# A nanobody against the ribonuclease P protein

The surface covered by this nanobody lies on the protein component of ribonuclease P from Alphaproteobacteria. It spans several β-strands and the loops and helices around them, and mixes lysines and arginines with hydrophobic side chains.

Target sequence: MCSTLGDKNQSISSLKNRADFLRLNKSGKKWIAKNLIIQADEGTGEGRLRYGITVTKKTYKSAVKRNRIKRRLRALANDILKNKAIKNKDYVLIGRPSTLDAPYQTLEKDLIWCLKRMECHA

Starting nanobody: QVQLVESGGGSVQAGGSLRLSCAASGYEYGFLAMGWFRQAPGKEREGVAALDYFDGTPYYADSVKGRFTVSLDNAKNTVYLQMNSLKPEDTALYYCAASRSMITNGLDPSSYDYWGQGTQVTVSA

In silico complex, binder last:
Amino acid sequence: MCSTLGDKNQSISSLKNRADFLRLNKSGKKWIAKNLIIQADEGTGEGRLRYGITVTKKTYKSAVKRNRIKRRLRALANDILKNKAIKNKDYVLIGRPSTLDAPYQTLEKDLIWCLKRMECHA
Amino acid sequence: QVQLVESGGGSVQAGGSLRLSCAASGYEYGFLAMGWFRQAPGKEREGVAALDYFDGTPYYADSVKGRFTVSLDNAKNTVYLQMNSLKPEDTALYYCAASRSMITNGLDPSSYDYWGQGTQVTVSA
Repeated sequence: MCSTLGDKNQSISSLKNRADFLRLNKSGKKWIAKNLIIQADEGTGEGRLRYGITVTKKTYKSAVKRNRIKRRLRALANDILKNKAIKNKDYVLIGRPSTLDAPYQTLEKDLIWCLKRMECHA
Repeated sequence: QVQLVESGGGSVQAGGSLRLSCAASGYEYGFLAMGWFRQAPGKEREGVAALDYFDGTPYYADSVKGRFTVSLDNAKNTVYLQMNSLKPEDTALYYCAASRSMITNGLDPSSYDYWGQGTQVTVSA
């Protein structure tokens, strides 16, 4: 039986160290939705939710397009991760080419879908 | 644990067609690429075709372009290799491979984390 999605409004901070991003990339724990990917790891140990955002040149060579995706994913993190994600985890949201123009409500559904599947395997 | 199971191999005359399937099970996170490799006796394993699931990019070895098509059925977690206009030099043990990381060269075996046992394809003159 899958657990309920997330706890209530919680403290959230950014992943800043390249080492943290590399660790999450190597963990192999990814949930792949149509318009985004999320990585997660148990690795904080500090009781806080941390997240990062990755949009690479593989997604788009245009910095303008990559920055638009980053803005959309930051909004998504503040709207969804802060309120619904499991505490004490590190997350990385990864943009896909379709993240640029997918309806925002679709991105919300994708992230919630990923978080629910993540909890089914926790 | 991840398991990749190939099927669809067999014997066929030159000019014929076969469709290989690779079913993935036991994974909880999904894959970002899947590919087909082959190894003939006395030769090194070589990349045949792959699909980068992150951005949809297909990869094909020059020797199979226009004859082979890789495709993905997301609902069944299955990758296919449609092989048309088969030649005796296509005879090999064919392997399915999968990666949970982004790839840069879909035909490079070092890009892949998981491997199947292989299915034999034999093309007679």

All structures and outcomes here are computed rather than measured, with each effect judged at the predicted interface. Residues are numbered sequentially along each chain, not by an antibody scheme. Each variant is built on and compared with the template, the best design so far. The first template is the starting nanobody, which the prediction cannot place reliably on the target.

## The binder's three CDR loops

The first variant, Asp55→Tyr + Ser101→Asp, comes out behind in the prediction. It trades an acid for an aromatic ring in CDR2 and adds an acid to CDR3. Neither design docks convincingly, so contacts cannot explain the decline, and the two mutations cannot be separated.

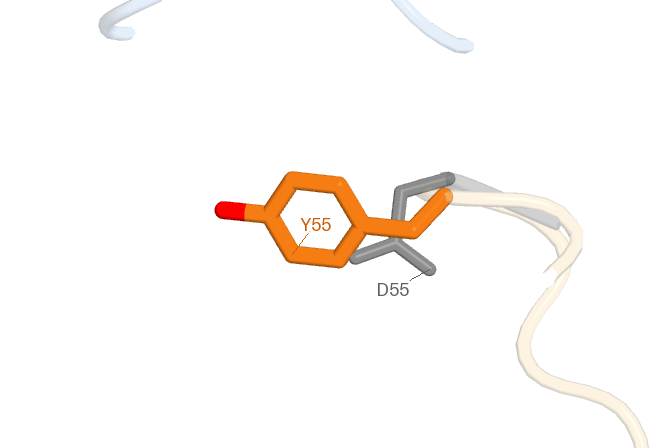
Asp55→Tyr, with the old binder laid onto the new pose and no target residue close enough to draw; close-ups show old side chains in gray, new ones in orange and target residues in blue. Each close-up shows one of several predicted models, with close polar atoms joined by dashes; some don't hold up in repeat predictions, and the text doesn't count them.

Tyr29→Gln in CDR1 is predicted to be tolerated, with no real change. A flexible amide replaces the ring, and the binder's placement remains uncertain.

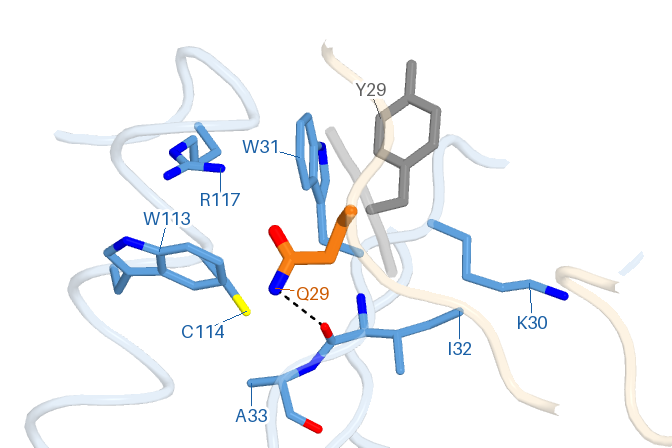
Tyr29→Gln, with the old binder laid onto the new pose, near the target's Lys30, Trp31, Ile32 and Arg117.

In CDR2, Tyr53→Arg underperforms in silico. It adds positive charge to a binder facing a basic target, but without a dependable pose there is no contact to blame.

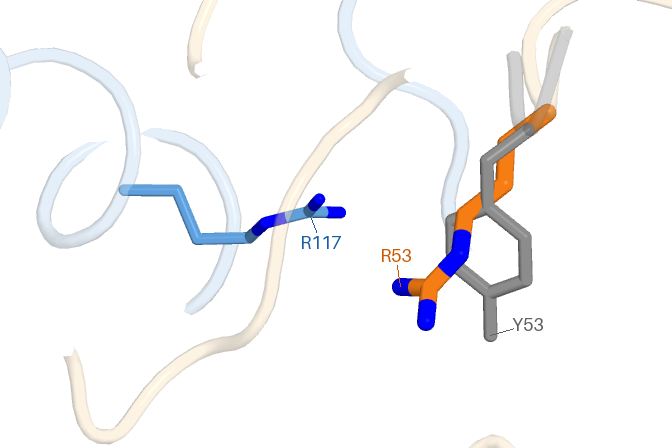
Tyr53→Arg, with the old binder laid onto the new pose, beside the target's Arg117.

Tyr29→Lys + Phe31→Glu is computed to be unfavorable. Two CDR1 aromatics become charged residues at once. The pose stays unresolved, leaving both the cause and each mutation's share unknown, and the starting nanobody remains the template.

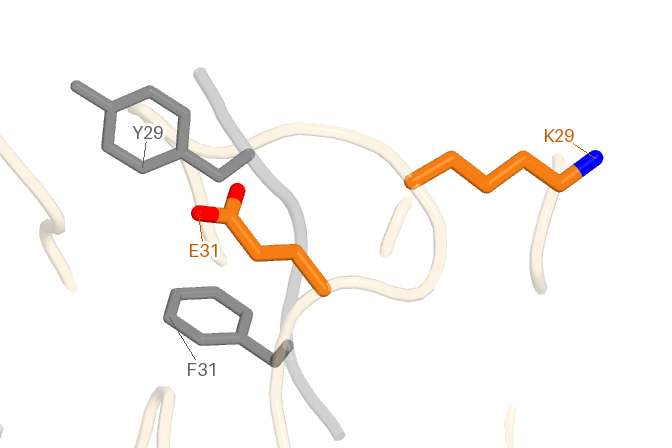
Tyr29→Lys + Phe31→Glu, with the old binder laid onto the new pose and no target residue near enough to draw.

## Around the target's Ile37 and Lys58

Phe54→Val in CDR2 comes out ahead in the prediction and becomes the template. The complex now has a well-defined arrangement. The binder's Val54 rests against the target's Ile37, and its backbone hydrogen-bonds to the target's Arg96. A compact hydrophobic side chain plausibly lets the loop settle where a phenyl ring is too bulky, although there is no reliable earlier pose to compare.

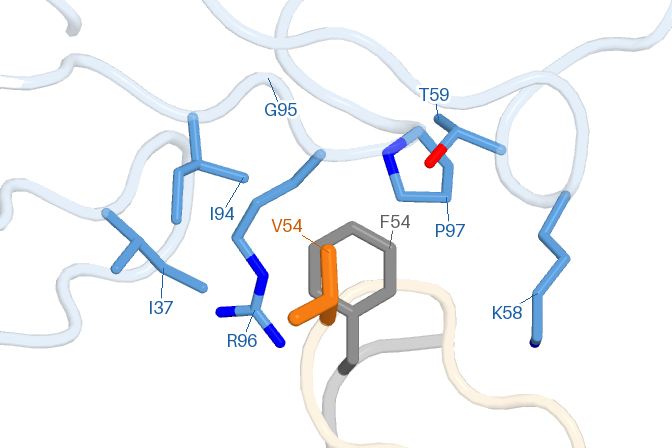
Phe54→Val among the target's Ile37, Lys58, Ile94, Arg96 and Pro97.

Leu32→Asp in CDR1 is predicted to be severely damaging. In the template, the binder's Leu32 nestles against the target's Lys30, Ile32 and Ile37. With aspartate, the binder no longer docks reliably. The likely reason is that a short, charged side chain gives up this nonpolar contact and is costly to shield from water beside two isoleucines.

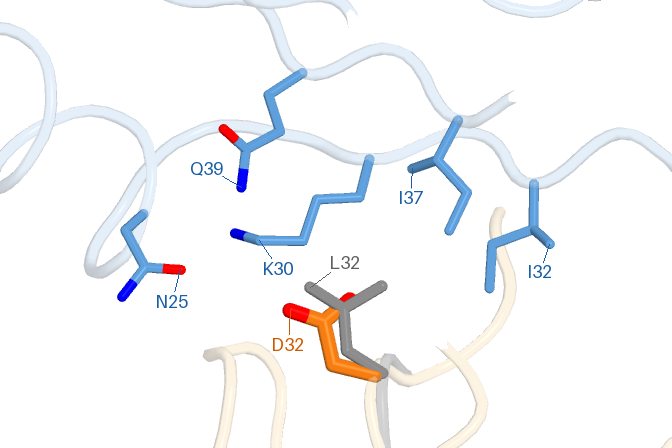
Leu32→Asp, laid onto the earlier design's pose, near the target's Lys30, Ile32 and Ile37.

Tyr29→Ile + Asp55→Trp falls far behind in the prediction. The template's Tyr29 lies along the target's Lys29, Lys30 and Trp31, while its Asp55 touches the target's Lys58 and Pro97 and forms a salt bridge with that lysine. The variant has no trustworthy pose. Losing the charge pair is a reasonable suspect, but either mutation could be responsible.

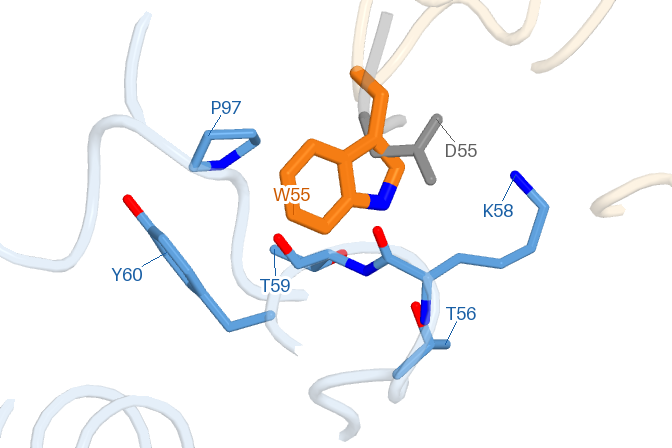
Asp55→Trp, laid onto the earlier design's pose, near the target's Lys58, Thr59, Tyr60 and Pro97.

Asp52→Thr in CDR2 is expected to hurt badly. The binder's Asp52 makes a second salt bridge to the target's Lys58, and replacing it leaves the placement uncertain. Threonine can hydrogen-bond but has no charge, which suggests that polarity alone is not enough opposite this lysine.

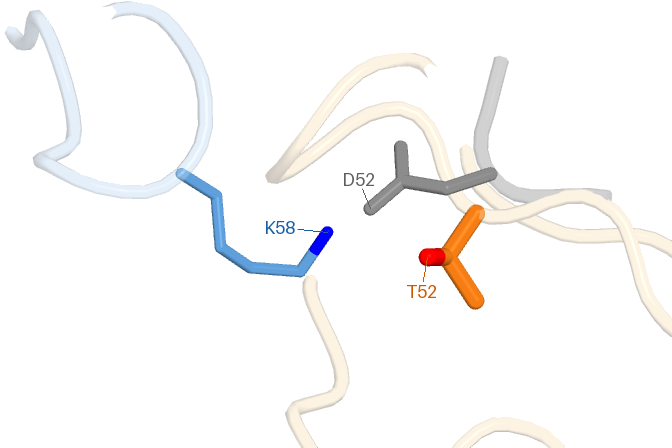
Asp52→Thr, laid onto the earlier design's pose, beside the target's Lys58.

## Around the target's Lys30 and Ile32

Gly30→Asn + Arg100→Ser outperforms the template by a wide margin in silico, and both mutations are carried forward. In CDR1, Gly30 only grazes the target's Lys30. The new Asn30 pairs with that residue backbone to backbone, lies against the target's Ile32, and hydrogen-bonds to both the Ile32 backbone and the target's Arg117.

In CDR3, Arg100 holds a positive charge close to the same lysine. Serine removes this pairing of like charges while keeping the backbone hydrogen bond to the target's Lys30. Added hydrogen bonds and reduced repulsion could both contribute, and this variant cannot divide the credit.

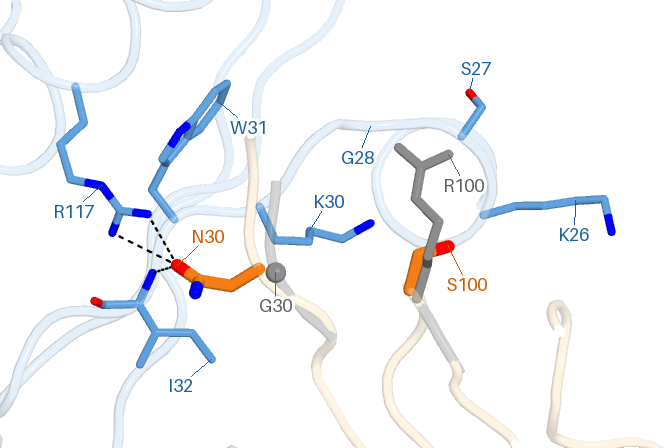
Gly30→Asn + Arg100→Ser near the target's Lys30, Trp31, Ile32 and Arg117.

Tyr53→Arg, tried on this new template, is predicted to be advantageous and is kept. Like the tyrosine, the arginine leans on the target's Ile32 and hydrogen-bonds through its backbone to the target's Arg96. Elsewhere, the binder's Asn30 loses its bond to the target's Arg117, and the binder's Asp55 stops packing against the target's Lys58 while retaining the salt bridge.

These contacts do not explain the gain. The same mutation underperforms on the starting nanobody, so its effect appears to depend on the rest of the binder.

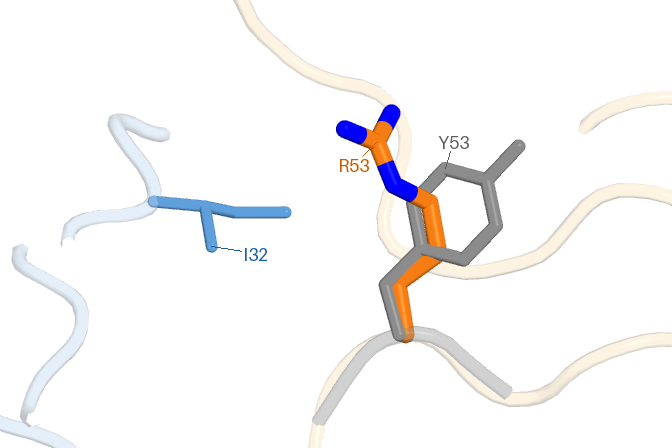
Tyr53→Arg beside the target's Ile32.

## From the target's Lys58 loop to its Asn25 helix

Asp55→Gly + Met102→Ile is computed to be strongly unfavorable. The binder's Gly55 merely brushes the target's Lys58 and Thr59, giving up the salt bridge and the contact with the target's Pro97. In CDR3, Ile102 keeps methionine's backbone hydrogen bond to the target's Asn25, but packs against the target's Asn25 and Ile94 instead of Thr54 and Ile94.

The changes spread further. The backbones of the binder's Val54 and Ile103 gain hydrogen bonds to the target's Thr59 and Lys58, respectively. Meanwhile, Val54 leaves the target's Ile37, and the binder's Asn30 loses both bonds to the target's backbone. The binder seems to shift, though this pair alone cannot show which mutation moves it.

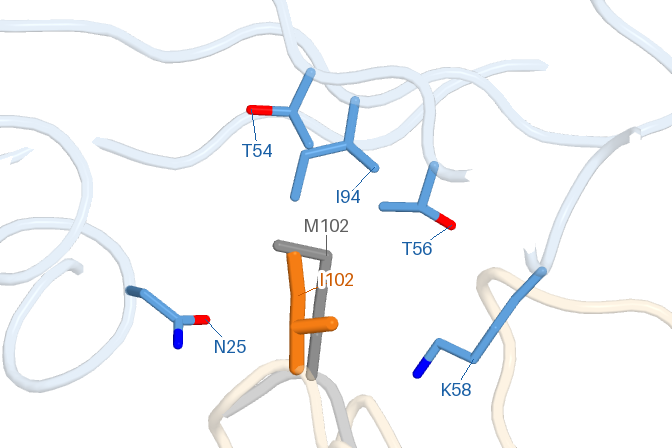
Met102→Ile among the target's Asn25, Thr54, Thr56, Lys58 and Ile94.

Ser100→Phe underperforms in silico. The backbone hydrogen bond to the target's Lys30 survives, as it does with arginine and serine, and the ring gains no new contact. No lost interaction accounts for the decline, but a small side chain may simply fit best here.

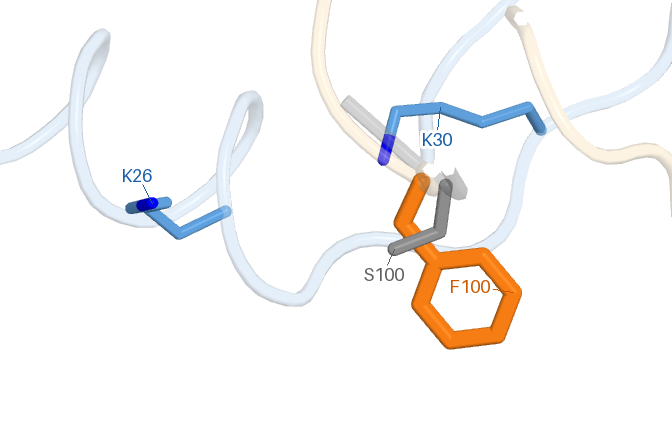
Ser100→Phe near the target's Lys26 and Lys30.

On the current template, Tyr29→Gln comes out level in the prediction and is not adopted. Glutamine lies against the target's Lys29 and Trp31 just as tyrosine does, and adds a hydrogen bond to the backbone of the target's Lys30. The ring appears dispensable, and the extra bond brings no net benefit.

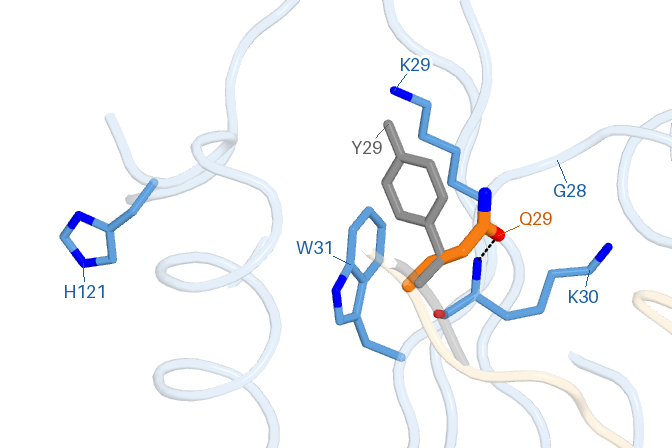
Tyr29→Gln beside the target's Lys29, Lys30 and Trp31.

Asp55→Gly alone is predicted to be highly damaging. Without the side chain that pairs with the target's Lys58 and touches its Pro97, the complex has no dependable pose. This mutation is therefore sufficient to explain the poor showing of the earlier glycine pair. Variants with tyrosine or tryptophan here also fall behind, albeit alongside other mutations, which fits a need for the negative charge.

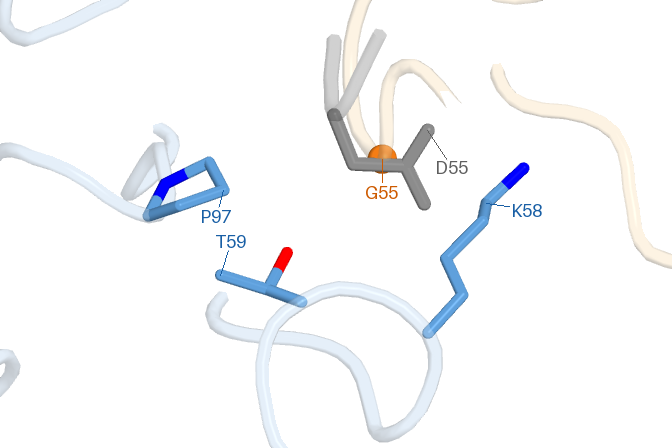
Asp55→Gly near the target's Lys58, Thr59 and Pro97.

Ser101→Tyr in CDR3 comes out far behind in the prediction. The template's Ser101 sits against the target's Asn25 and hydrogen-bonds to its backbone, whereas the variant cannot be placed with confidence. Tyrosine also has a hydroxyl, but carries it much farther from the main chain, so this site probably depends on serine's short reach and small size.

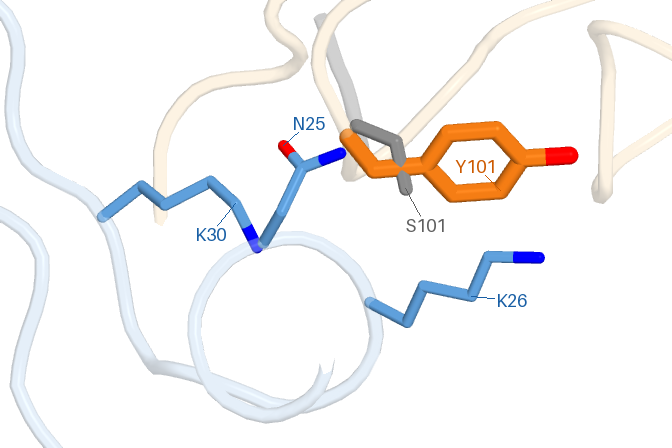
Ser101→Tyr near the target's Asn25, Lys26 and Lys30.

Tyr29→Gln + Met102→Ile is computed to be about neutral, and the template stays. The binder's Gln29 repeats the contacts it makes as a single mutation. Its Ile102 again keeps the backbone bond to the target's Asn25 and the contact with Ile94, exchanging packing on the target's Thr54 for Asn25. The binder's Asp55 also regains its packing against the target's Lys58. Since the glutamine alone changes little, isoleucine appears to be an acceptable hydrophobic substitute for methionine.

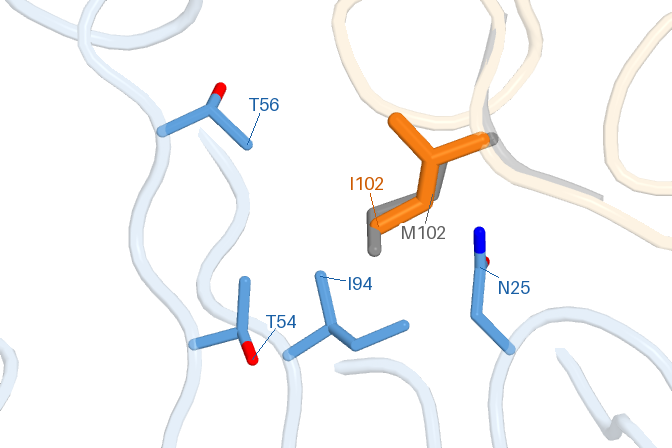
Met102→Ile near the target's Asn25, Thr54, Thr56 and Ile94.

## The interface as a whole

The best design carries Gly30→Asn + Tyr53→Arg + Phe54→Val + Arg100→Ser. It far outperforms the starting nanobody in silico and has a confidently predicted interface, although whether it really binds is unknown.

Its sequence is: QVQLVESGGGSVQAGGSLRLSCAASGYEYNFLAMGWFRQAPGKEREGVAALDRVDGTPYYADSVKGRFTVSLDNAKNTVYLQMNSLKPEDTALYYCAASSSMITNGLDPSSYDYWGQGTQVTVSA

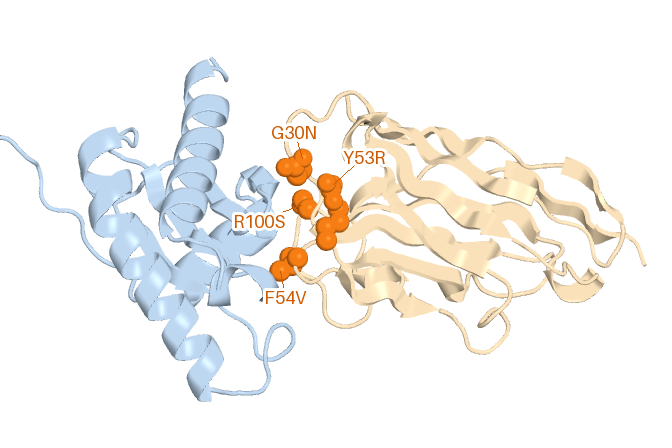
The whole final complex, with the target pale blue, the binder pale orange and the side chains that differ from the start as orange spheres.

The predictions favor a binder that surrounds the target's Lys58 with acidic and polar groups. The binder's Asp52 and Asp55 supply salt bridges, and neither appears able to cover for the other. Its Thr57 and Tyr59 add hydrogen bonds to the same lysine but remain untested.

Against the target's Ile32 and Ile37, the predictions favor modestly sized hydrophobic residues: leucine at binder position 32 and valine at 54. Arginine at binder position 53 is favored only in the improved background. Near the target's Lys30 and Asn25, the preferred binder residues are compact and polar: Asn30 and Ser100, whose benefit is seen only as a pair, and Ser101. There is more freedom at binder position 29, which accepts tyrosine or glutamine, and at 102, where methionine or isoleucine can contact the target's Ile94.

The changes to avoid, according to these predictions, are removing either aspartate facing the target's Lys58, putting an acid in place of the binder's Leu32, and placing bulky aromatic rings at binder positions 54, 100 or 101.